Q: A tryptophan sits on a helix in the binding site of this target, a RING-type E3 ubiquitin transferase from Erythranthe guttata.

The target sequence is: MVPTAERSIEVLKKVSVDSRRDMLSTDCCSVCLEDFSGRGDCEEELSLLSMPCSHIFHGDCIKTWLRTSHYCPLCRFEMPLAR

The starting design, a 94-residue minibinder, is: NPPLSESEERKKIYYYIEFNQVIKEFKREAKKKGREEDLVREAKRLQRKFTNAILNGKSIKSLKEIAREFYEFLIKNGISEELARKILELIKIQ

Folding the sequences together gives this model.
Amino acid sequence: MVPTAERSIEVLKKVSVDSRRDMLSTDCCSVCLEDFSGRGDCEEELSLLSMPCSHIFHGDCIKTWLRTSHYCPLCRFEMPLAR
Amino acid sequence: NPPLSESEERKKIYYYIEFNQVIKEFKREAKKKGREEDLVREAKRLQRKFTNAILNGKSIKSLKEIAREFYEFLIKNGISEELARKILELIKIQ
């Protein structure tokens, strides 16, 4: 699989807990299946990232995923490829 | 530099998305029934196994084996026949 360009991973939009609570269509991160609103296993409790397709994940989860794949794990939106 | 089959990578992601949807539905069903820390824990374990298989570049065949583990889990625990059918369809596709 082809990873995402690191520069593109680093600039993913941060999302706050308040924002995700009111606006999310899902209640958990699709990578780890832990709730966004709970005390997750992620060390940064409020560190949520939004893909350009608007899907939201725990920051660590999506960063780890994108270092292996350039597809959104929810809709297959394509990130820029690593060189 | 010829790409690895992009079609094959897209298929793996399709299987991942579909598998996760069934896991999410399973979590909702278990929650409705006032169950089950142990059932949800096992579903999360299988989902993590699936995610790791994707990240480690495992074959679609390997992904289907994990889906079969979940199918057998659903059958043994009797939570939802409908979800078991959805997983079985994933195993049989392509």

How does the binder meet that tryptophan and its surroundings?

A: Every structure and binding outcome here is a computer prediction rather than a measurement. The tryptophan, target Trp65, touches binder Ile13 and Tyr16 from helix 1, and Ile54 and Leu55 from helix 2. Most of the remaining site is loop. Binder Glu9 and Arg10 lie against target Tyr71, Ile17 rests on the target stretch from Pro73 to Arg76, and Asn20, Lys24 and Gln47 hydrogen-bond to target Ser30. Each trial mutates the parent sequence, meaning the best design so far.

Q: Is the I17F variant better, worse, or the same as the parent sequence for binding the target?

A: Far worse, by prediction. Binder Ile17 fits against target Pro73, Leu74, Cys75 and Arg76, and with phenylalanine there the binder has no reliable placement. The ring is probably too bulky for this loop.

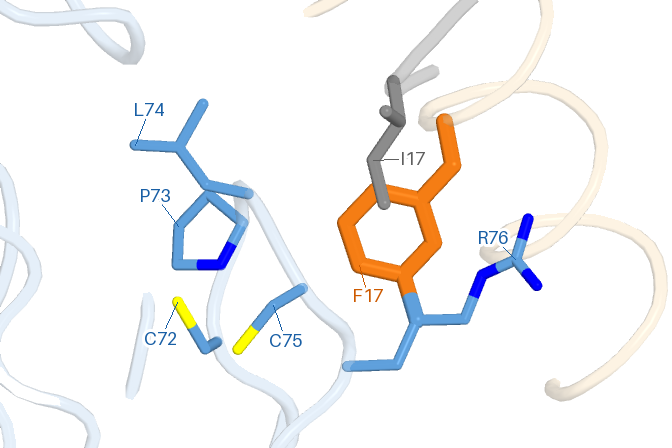
I17F beside target residues Cys72 to Arg76, with the old side chain gray, the new one orange and the target's residues blue. Each close-up shows one of several predicted models, with close polar atoms joined by dashes; the text follows the consensus of the predictions, so the two can differ.

Q: Estimate whether E9R improves, impairs, or maintains binding.

A: It likely impairs binding severely. Binder Glu9 lies against target Met1 and Tyr71, while the arginine variant finds no convincing bound position. Reversing the charge beside binder Arg10, itself near target Arg76, may concentrate too much positive charge.

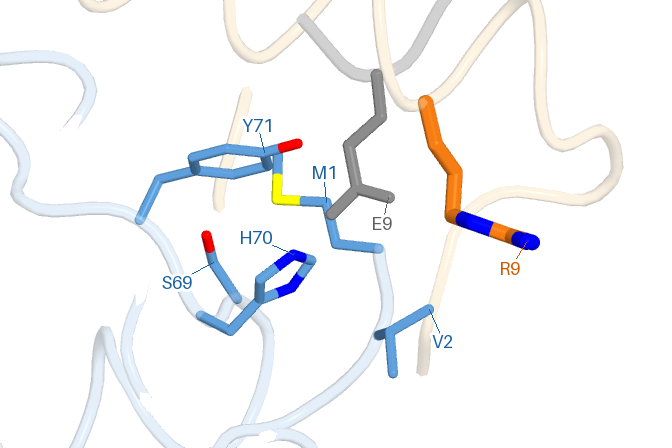
E9R near target Met1, His70 and Tyr71.

Q: Assess whether L4F, E9A and K44G together damage binding.

A: They do; predicted binding suffers. Binder Leu4 has no lasting target contact, but the other mutations remove the glutamate beside target Tyr71 and the lysine that forms a salt bridge with target Glu34. The variant's placement is uncertain, and the blame cannot be divided.

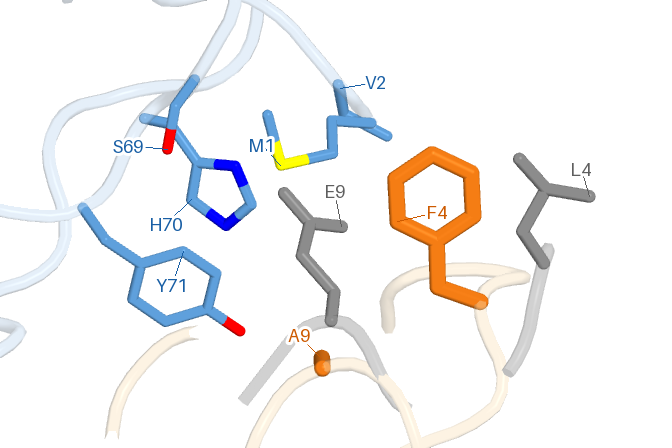
E9A and L4F, laid onto the parent's pose, with target Met1, Val2 and Tyr71.

Q: Should I expect K24F to leave binding intact, or change it?

A: Expect it to stay about intact. Binder position 24 trades a hydrogen bond to target Ser30 for nonpolar contact with Cys28 and Leu74. Binder Asn20 and Gln21 gain hydrogen bonds to the target backbone, but the early part of helix 1 loses contacts with target Tyr71 and Trp65. These changes seem to cancel, and the mutation is not kept.

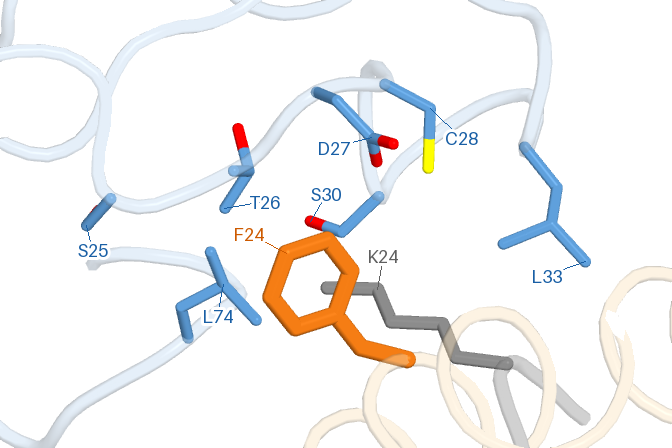
K24F among target Cys28, Ser30 and Leu74.

Q: Does combining Y14G, I17Y, N20Q and L55R leave affinity intact?

A: No, predicted affinity drops sharply, and no dependable complex emerges. The original side chains meet the target at Ser30, Trp65, Thr68 and the Pro73 to Arg76 loop. A ring at binder position 17 echoes I17F, though glycine could also destabilize helix 1.

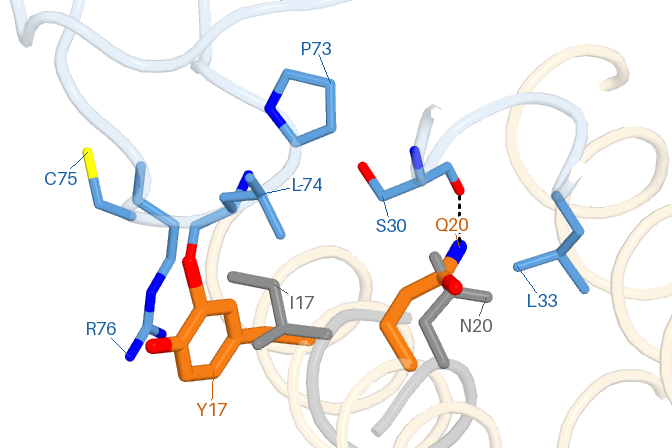
I17Y and N20Q with target Ser30, Leu33 and Pro73 to Arg76.

Q: Is K24R better, worse, or the same as the parent sequence?

A: Better, as modelled, and it becomes the parent sequence. Binder Arg24 keeps the hydrogen bond to target Ser30, adds one to the Ser25 backbone, and lies against Thr26 and Leu74. Binder Asn20 and Gln21 bond to the backbone of target Pro73 and Leu74. Those bonds also appear with K24F, so the advantage may come from arginine's long reach and its ability to donate several hydrogen bonds.

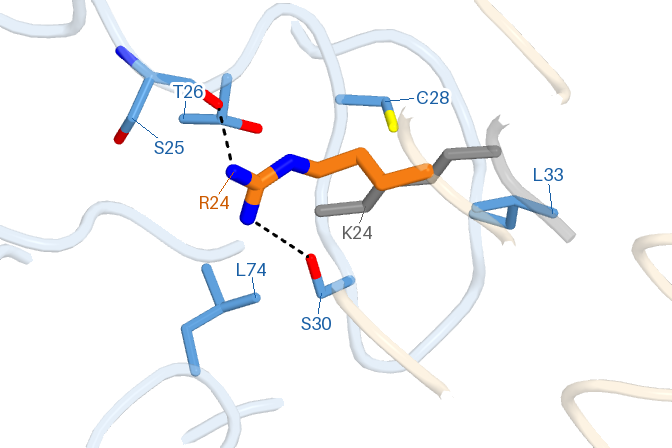
K24R among target Ser25, Thr26, Ser30 and Leu74.

Q: Estimate whether R24I, K31R, Q47H and A67M together improve, impair, or maintain binding.

A: They likely improve it, and all are carried forward. Binder Ile24 gives up arginine's hydrogen bonds and nestles against target Cys28 and Ser30. Binder Arg31 forms a new salt bridge with target Asp35, while His47 keeps the bond to the target's Ser30 backbone and rests on Val31 as well as Leu33. Binder Met67, in helix 3, stays off the interface. No single mutation can take the credit.

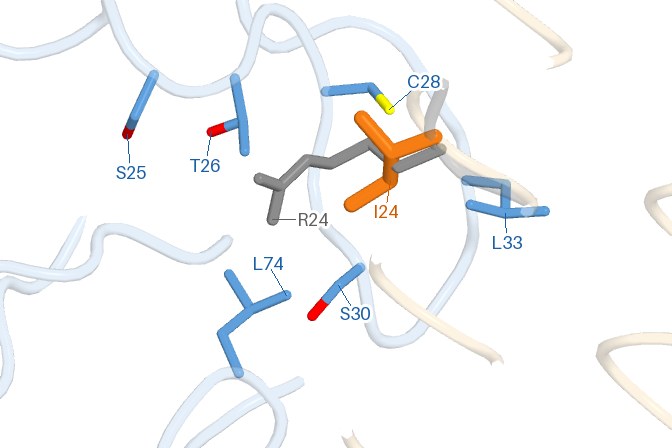
R24I beside target Cys28, Ser30 and Leu74.

Q: Assess whether K32R, L55I and G57N damage binding.

A: They don't; computed binding improves, making this the parent sequence. Binder Ile55 stays on target Trp65 but lacks leucine's contact with Thr68. Binder positions 32 and 57 have no consistent target contact before or after, so the contacts do not explain the gain.

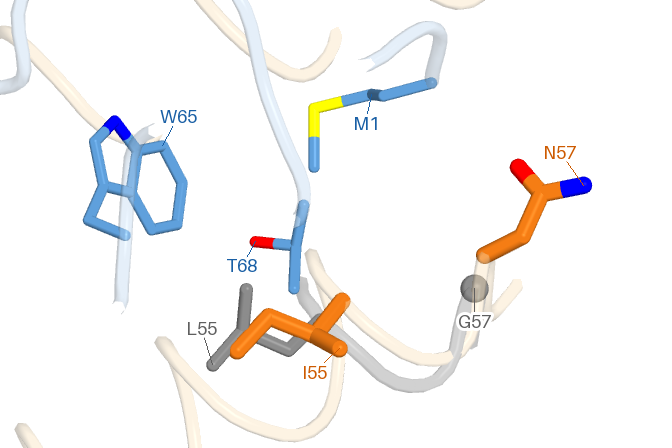
L55I and G57N with target Met1, Trp65 and Thr68.

Q: Should I expect Y14F, Y16E and R28K to leave binding intact, or change it?

A: Expect a large change for the worse. Binder position 14 lets go of target Arg76, and Lys28 only grazes target Ser25, where arginine bonds to that residue's backbone and pairs with Asp27. Binder Glu16 still touches target Trp65, though a carboxylate probably suits that ring less than tyrosine does. Even conservative-looking swaps can shed contacts.

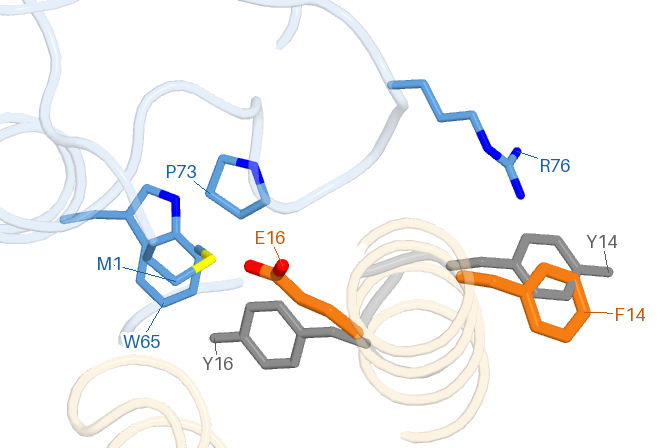
Y16E and Y14F near target Trp65, Pro73 and Arg76.

Q: Does E9M leave the binder's affinity intact?

A: No, modelled affinity drops. In this parent sequence, Glu9 touches target Met1 and Tyr71 and hydrogen-bonds to the tyrosine. Methionine keeps only the Met1 contact, and binder Arg10 also loses target Tyr71. This suggests that glutamate's polar tip matters as well as its length.

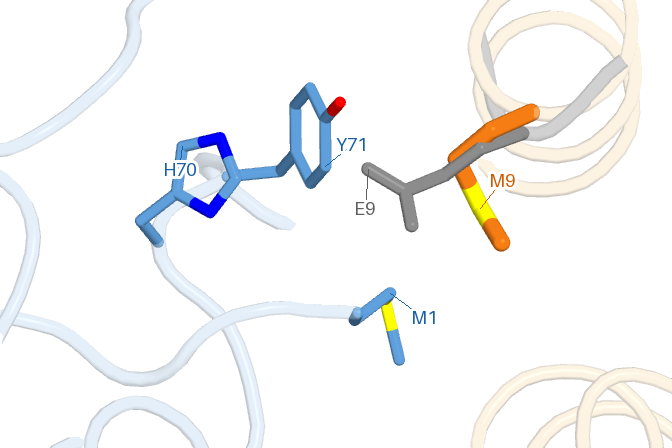
E9M beside target Met1, His70 and Tyr71.

Q: Is a variant with I17M, K27Y, R31F and T51I better, worse, or the same?

A: Far worse in the prediction, with no trustworthy bound arrangement. Binder Lys27 and Arg31 both pair with target Asp35, and uncharged rings cannot replace those salt bridges. Binder Ile17 and the peripheral Thr51 change too, so the cause is not isolated.

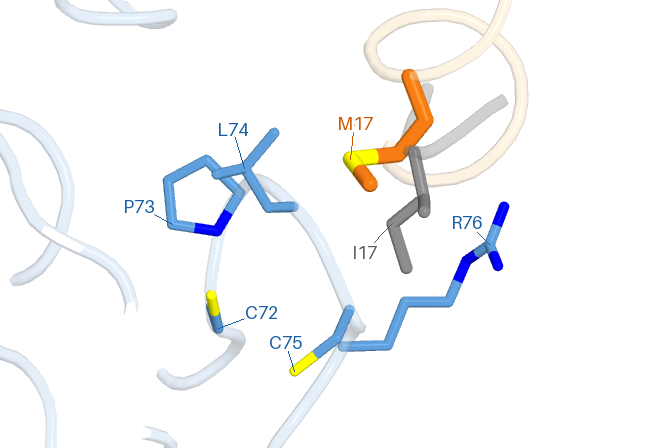
I17M against target Cys72 to Arg76.

Q: Estimate whether Y14R, I17L and R28H improve, impair, or maintain binding.

A: They likely impair it. Binder Leu17 still covers the target loop, but Arg14 loses tyrosine's contact with target Arg76, perhaps through charge repulsion. Binder His28 offers target Asp27 a hydrogen bond in place of a salt bridge, and Gln21 loses its bond to the target's Leu74 backbone. Any of these could contribute.

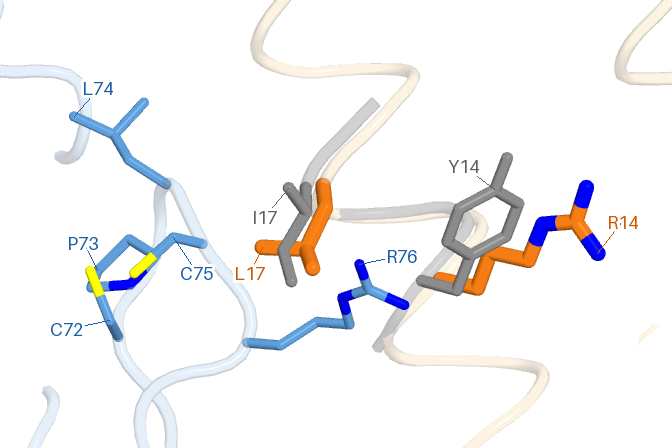
I17L and Y14R along target Cys72 to Arg76.

Q: Assess whether E9A, I17V and I24V damage binding.

A: They do; binding is predicted to suffer. The valines keep the isoleucines' target partners, but binder Ala9 no longer reaches target Met1 or Tyr71, and binder Arg10 loses both target Tyr71 and its salt bridge with Glu78. That points toward E9A, although this trial cannot clear the valines.

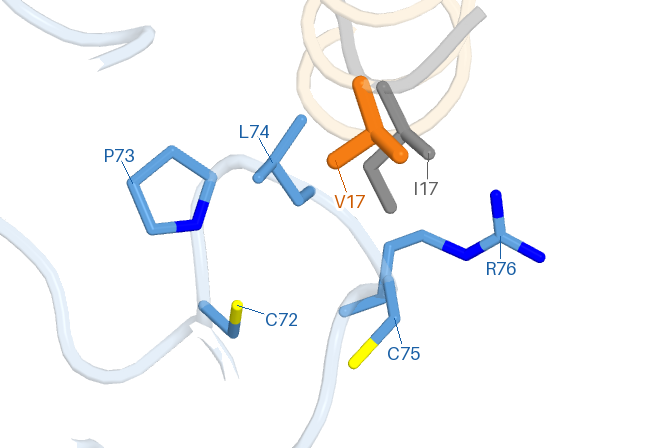
I17V beside target Cys72 to Arg76.

Q: Should I expect I55F to leave binding intact, or change it?

A: Expect a change for the worse. Binder Phe55 touches target Thr68 as well as Trp65, yet binder Arg10 loses target Tyr71, and binder Arg28 loses its salt bridge with target Asp27. The larger ring may shift the binder, gaining local contact at a cost elsewhere.

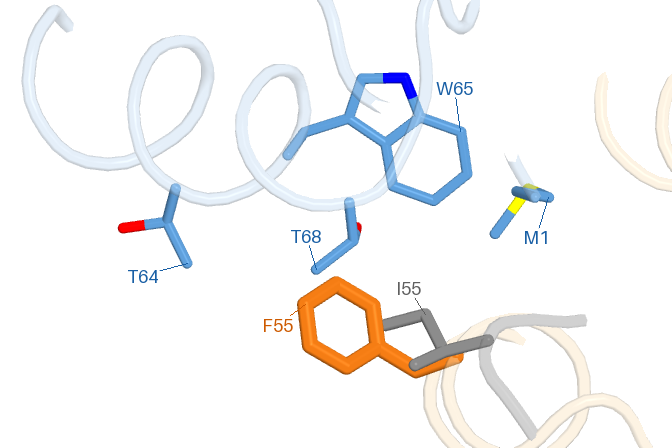
I55F near target Thr64, Trp65 and Thr68.

Q: Do E9N, R10K, I23L and I54V leave affinity intact?

A: No, computed affinity falls. Binder Leu23 and Val54 retain target Leu33 and Met1, respectively. However, binder Asn9 has no stable partner, and Lys10 merely brushes target Tyr71, without arginine's salt bridge to Glu78. The shorter polar side chains are the likelier cause.

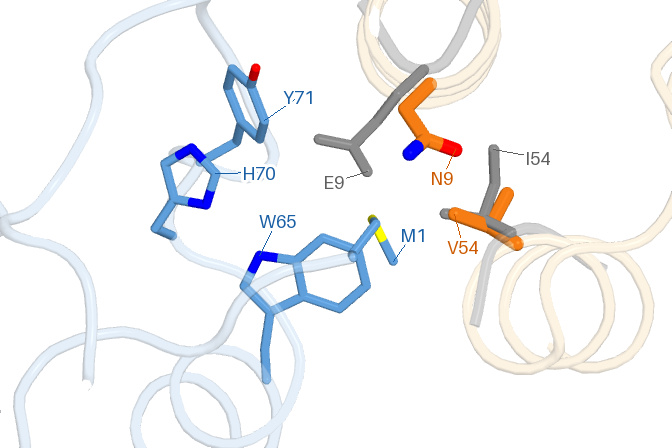
E9N and I54V with target Met1, Trp65 and Tyr71.

Q: Is the combination of E9L, I23M, K44R and I55W better, worse, or the same?

A: Predicted to be far worse. Binder Met23 keeps target Leu33, Arg44 adds a bond to that residue's backbone, and Trp55 spreads over target Thr64, Trp65 and Thr68. But binder positions 9 and 10 lose target Tyr71, and Arg28 loses its salt bridge to target Asp27. These losses resemble those with E9M and I55F, and may add up.

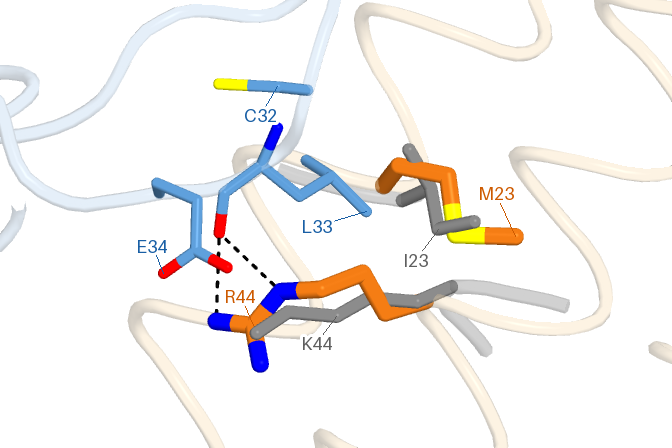
K44R and I23M beside target Cys32, Leu33 and Glu34.

Q: Estimate whether I13W improves, impairs, or maintains binding.

A: It likely impairs binding greatly. Binder Ile13 sits against target Met1 and Tyr71. Tryptophan leaves Met1, reaches target Arg76 and Glu78, and bonds to the Cys72 backbone, while binder Arg10 loses target Tyr71. Crowding is plausible, but the contacts alone do not explain so large a fall.

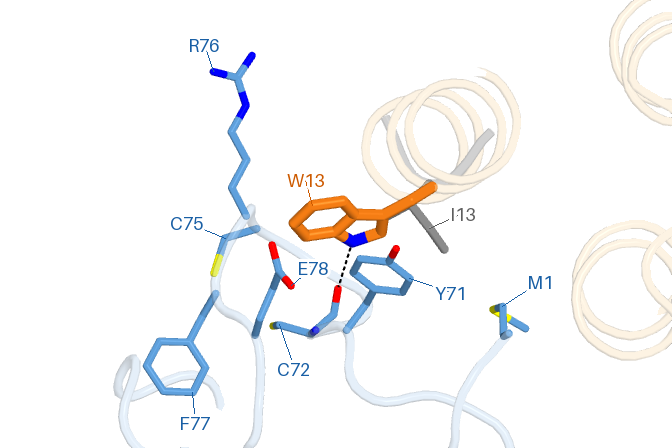
I13W among target Tyr71, Cys72, Arg76 and Glu78.

Q: Assess whether I24D, K27Y and K44R damage binding.

A: They do; modelled binding suffers badly, and the binder has no well-defined position. Aspartate puts a negative charge where binder Ile24 meets target Cys28 and Ser30, and K27Y removes a salt bridge to target Asp35. Both seem ill suited to this acidic stretch, whereas K44R preserves the charge facing target Glu34. Their separate effects remain unknown.

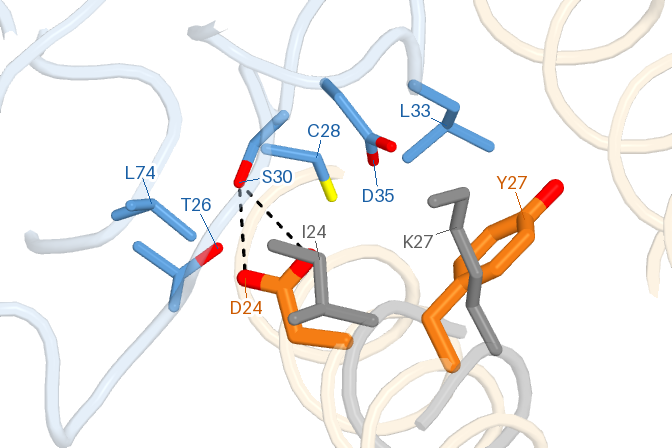
I24D and K27Y near target Cys28, Ser30 and Asp35.

Q: Which design is best overall?

A: The one carrying K24I, reached by way of arginine, together with K31R, K32R, Q47H, L55I, G57N and A67M. Its predicted binding is far better than the starting design's, and its interface is modelled with confidence.

Its sequence is: NPPLSESEERKKIYYYIEFNQVIIEFKREARRKGREEDLVREAKRLHRKFTNAIINNKSIKSLKEIMREFYEFLIKNGISEELARKILELIKIQ

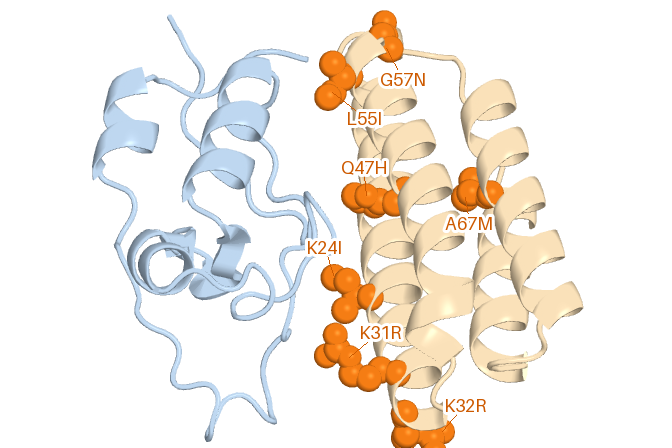
The whole final complex, with the target pale blue, the binder pale orange and side chains that differ from the start as orange spheres.

Q: What does this target want from a binder?

A: The predictions favor a helix 1 with glutamate at 9 and arginine at 10 against target Tyr71, the arginine also pairing with target Glu78. They favor compact, branched isoleucines at binder positions 13 and 17. Binder Tyr14 and Tyr16 cover target Arg76 and Trp65, while binder Asn20 and Gln21 hydrogen-bond to the target's loop backbone. Position 24 is more tolerant, accepting arginine, phenylalanine or, alongside other mutations, isoleucine.

The target's acidic stretch appears to want positive partners: binder Arg28 for Asp27, Lys27 and Arg31 for Asp35, and Lys44 for Glu34, though that evidence comes from combined mutations. On helix 2, the favored design sets His47 against target Val31 and Leu33, and a modest aliphatic side chain at 55 against target Trp65.

The predictions argue against large rings at binder positions 13, 17 and 55, against replacing Glu9, and against stripping away the basic side chains. Extra local contact is a poor guide when it costs interactions elsewhere in the interface.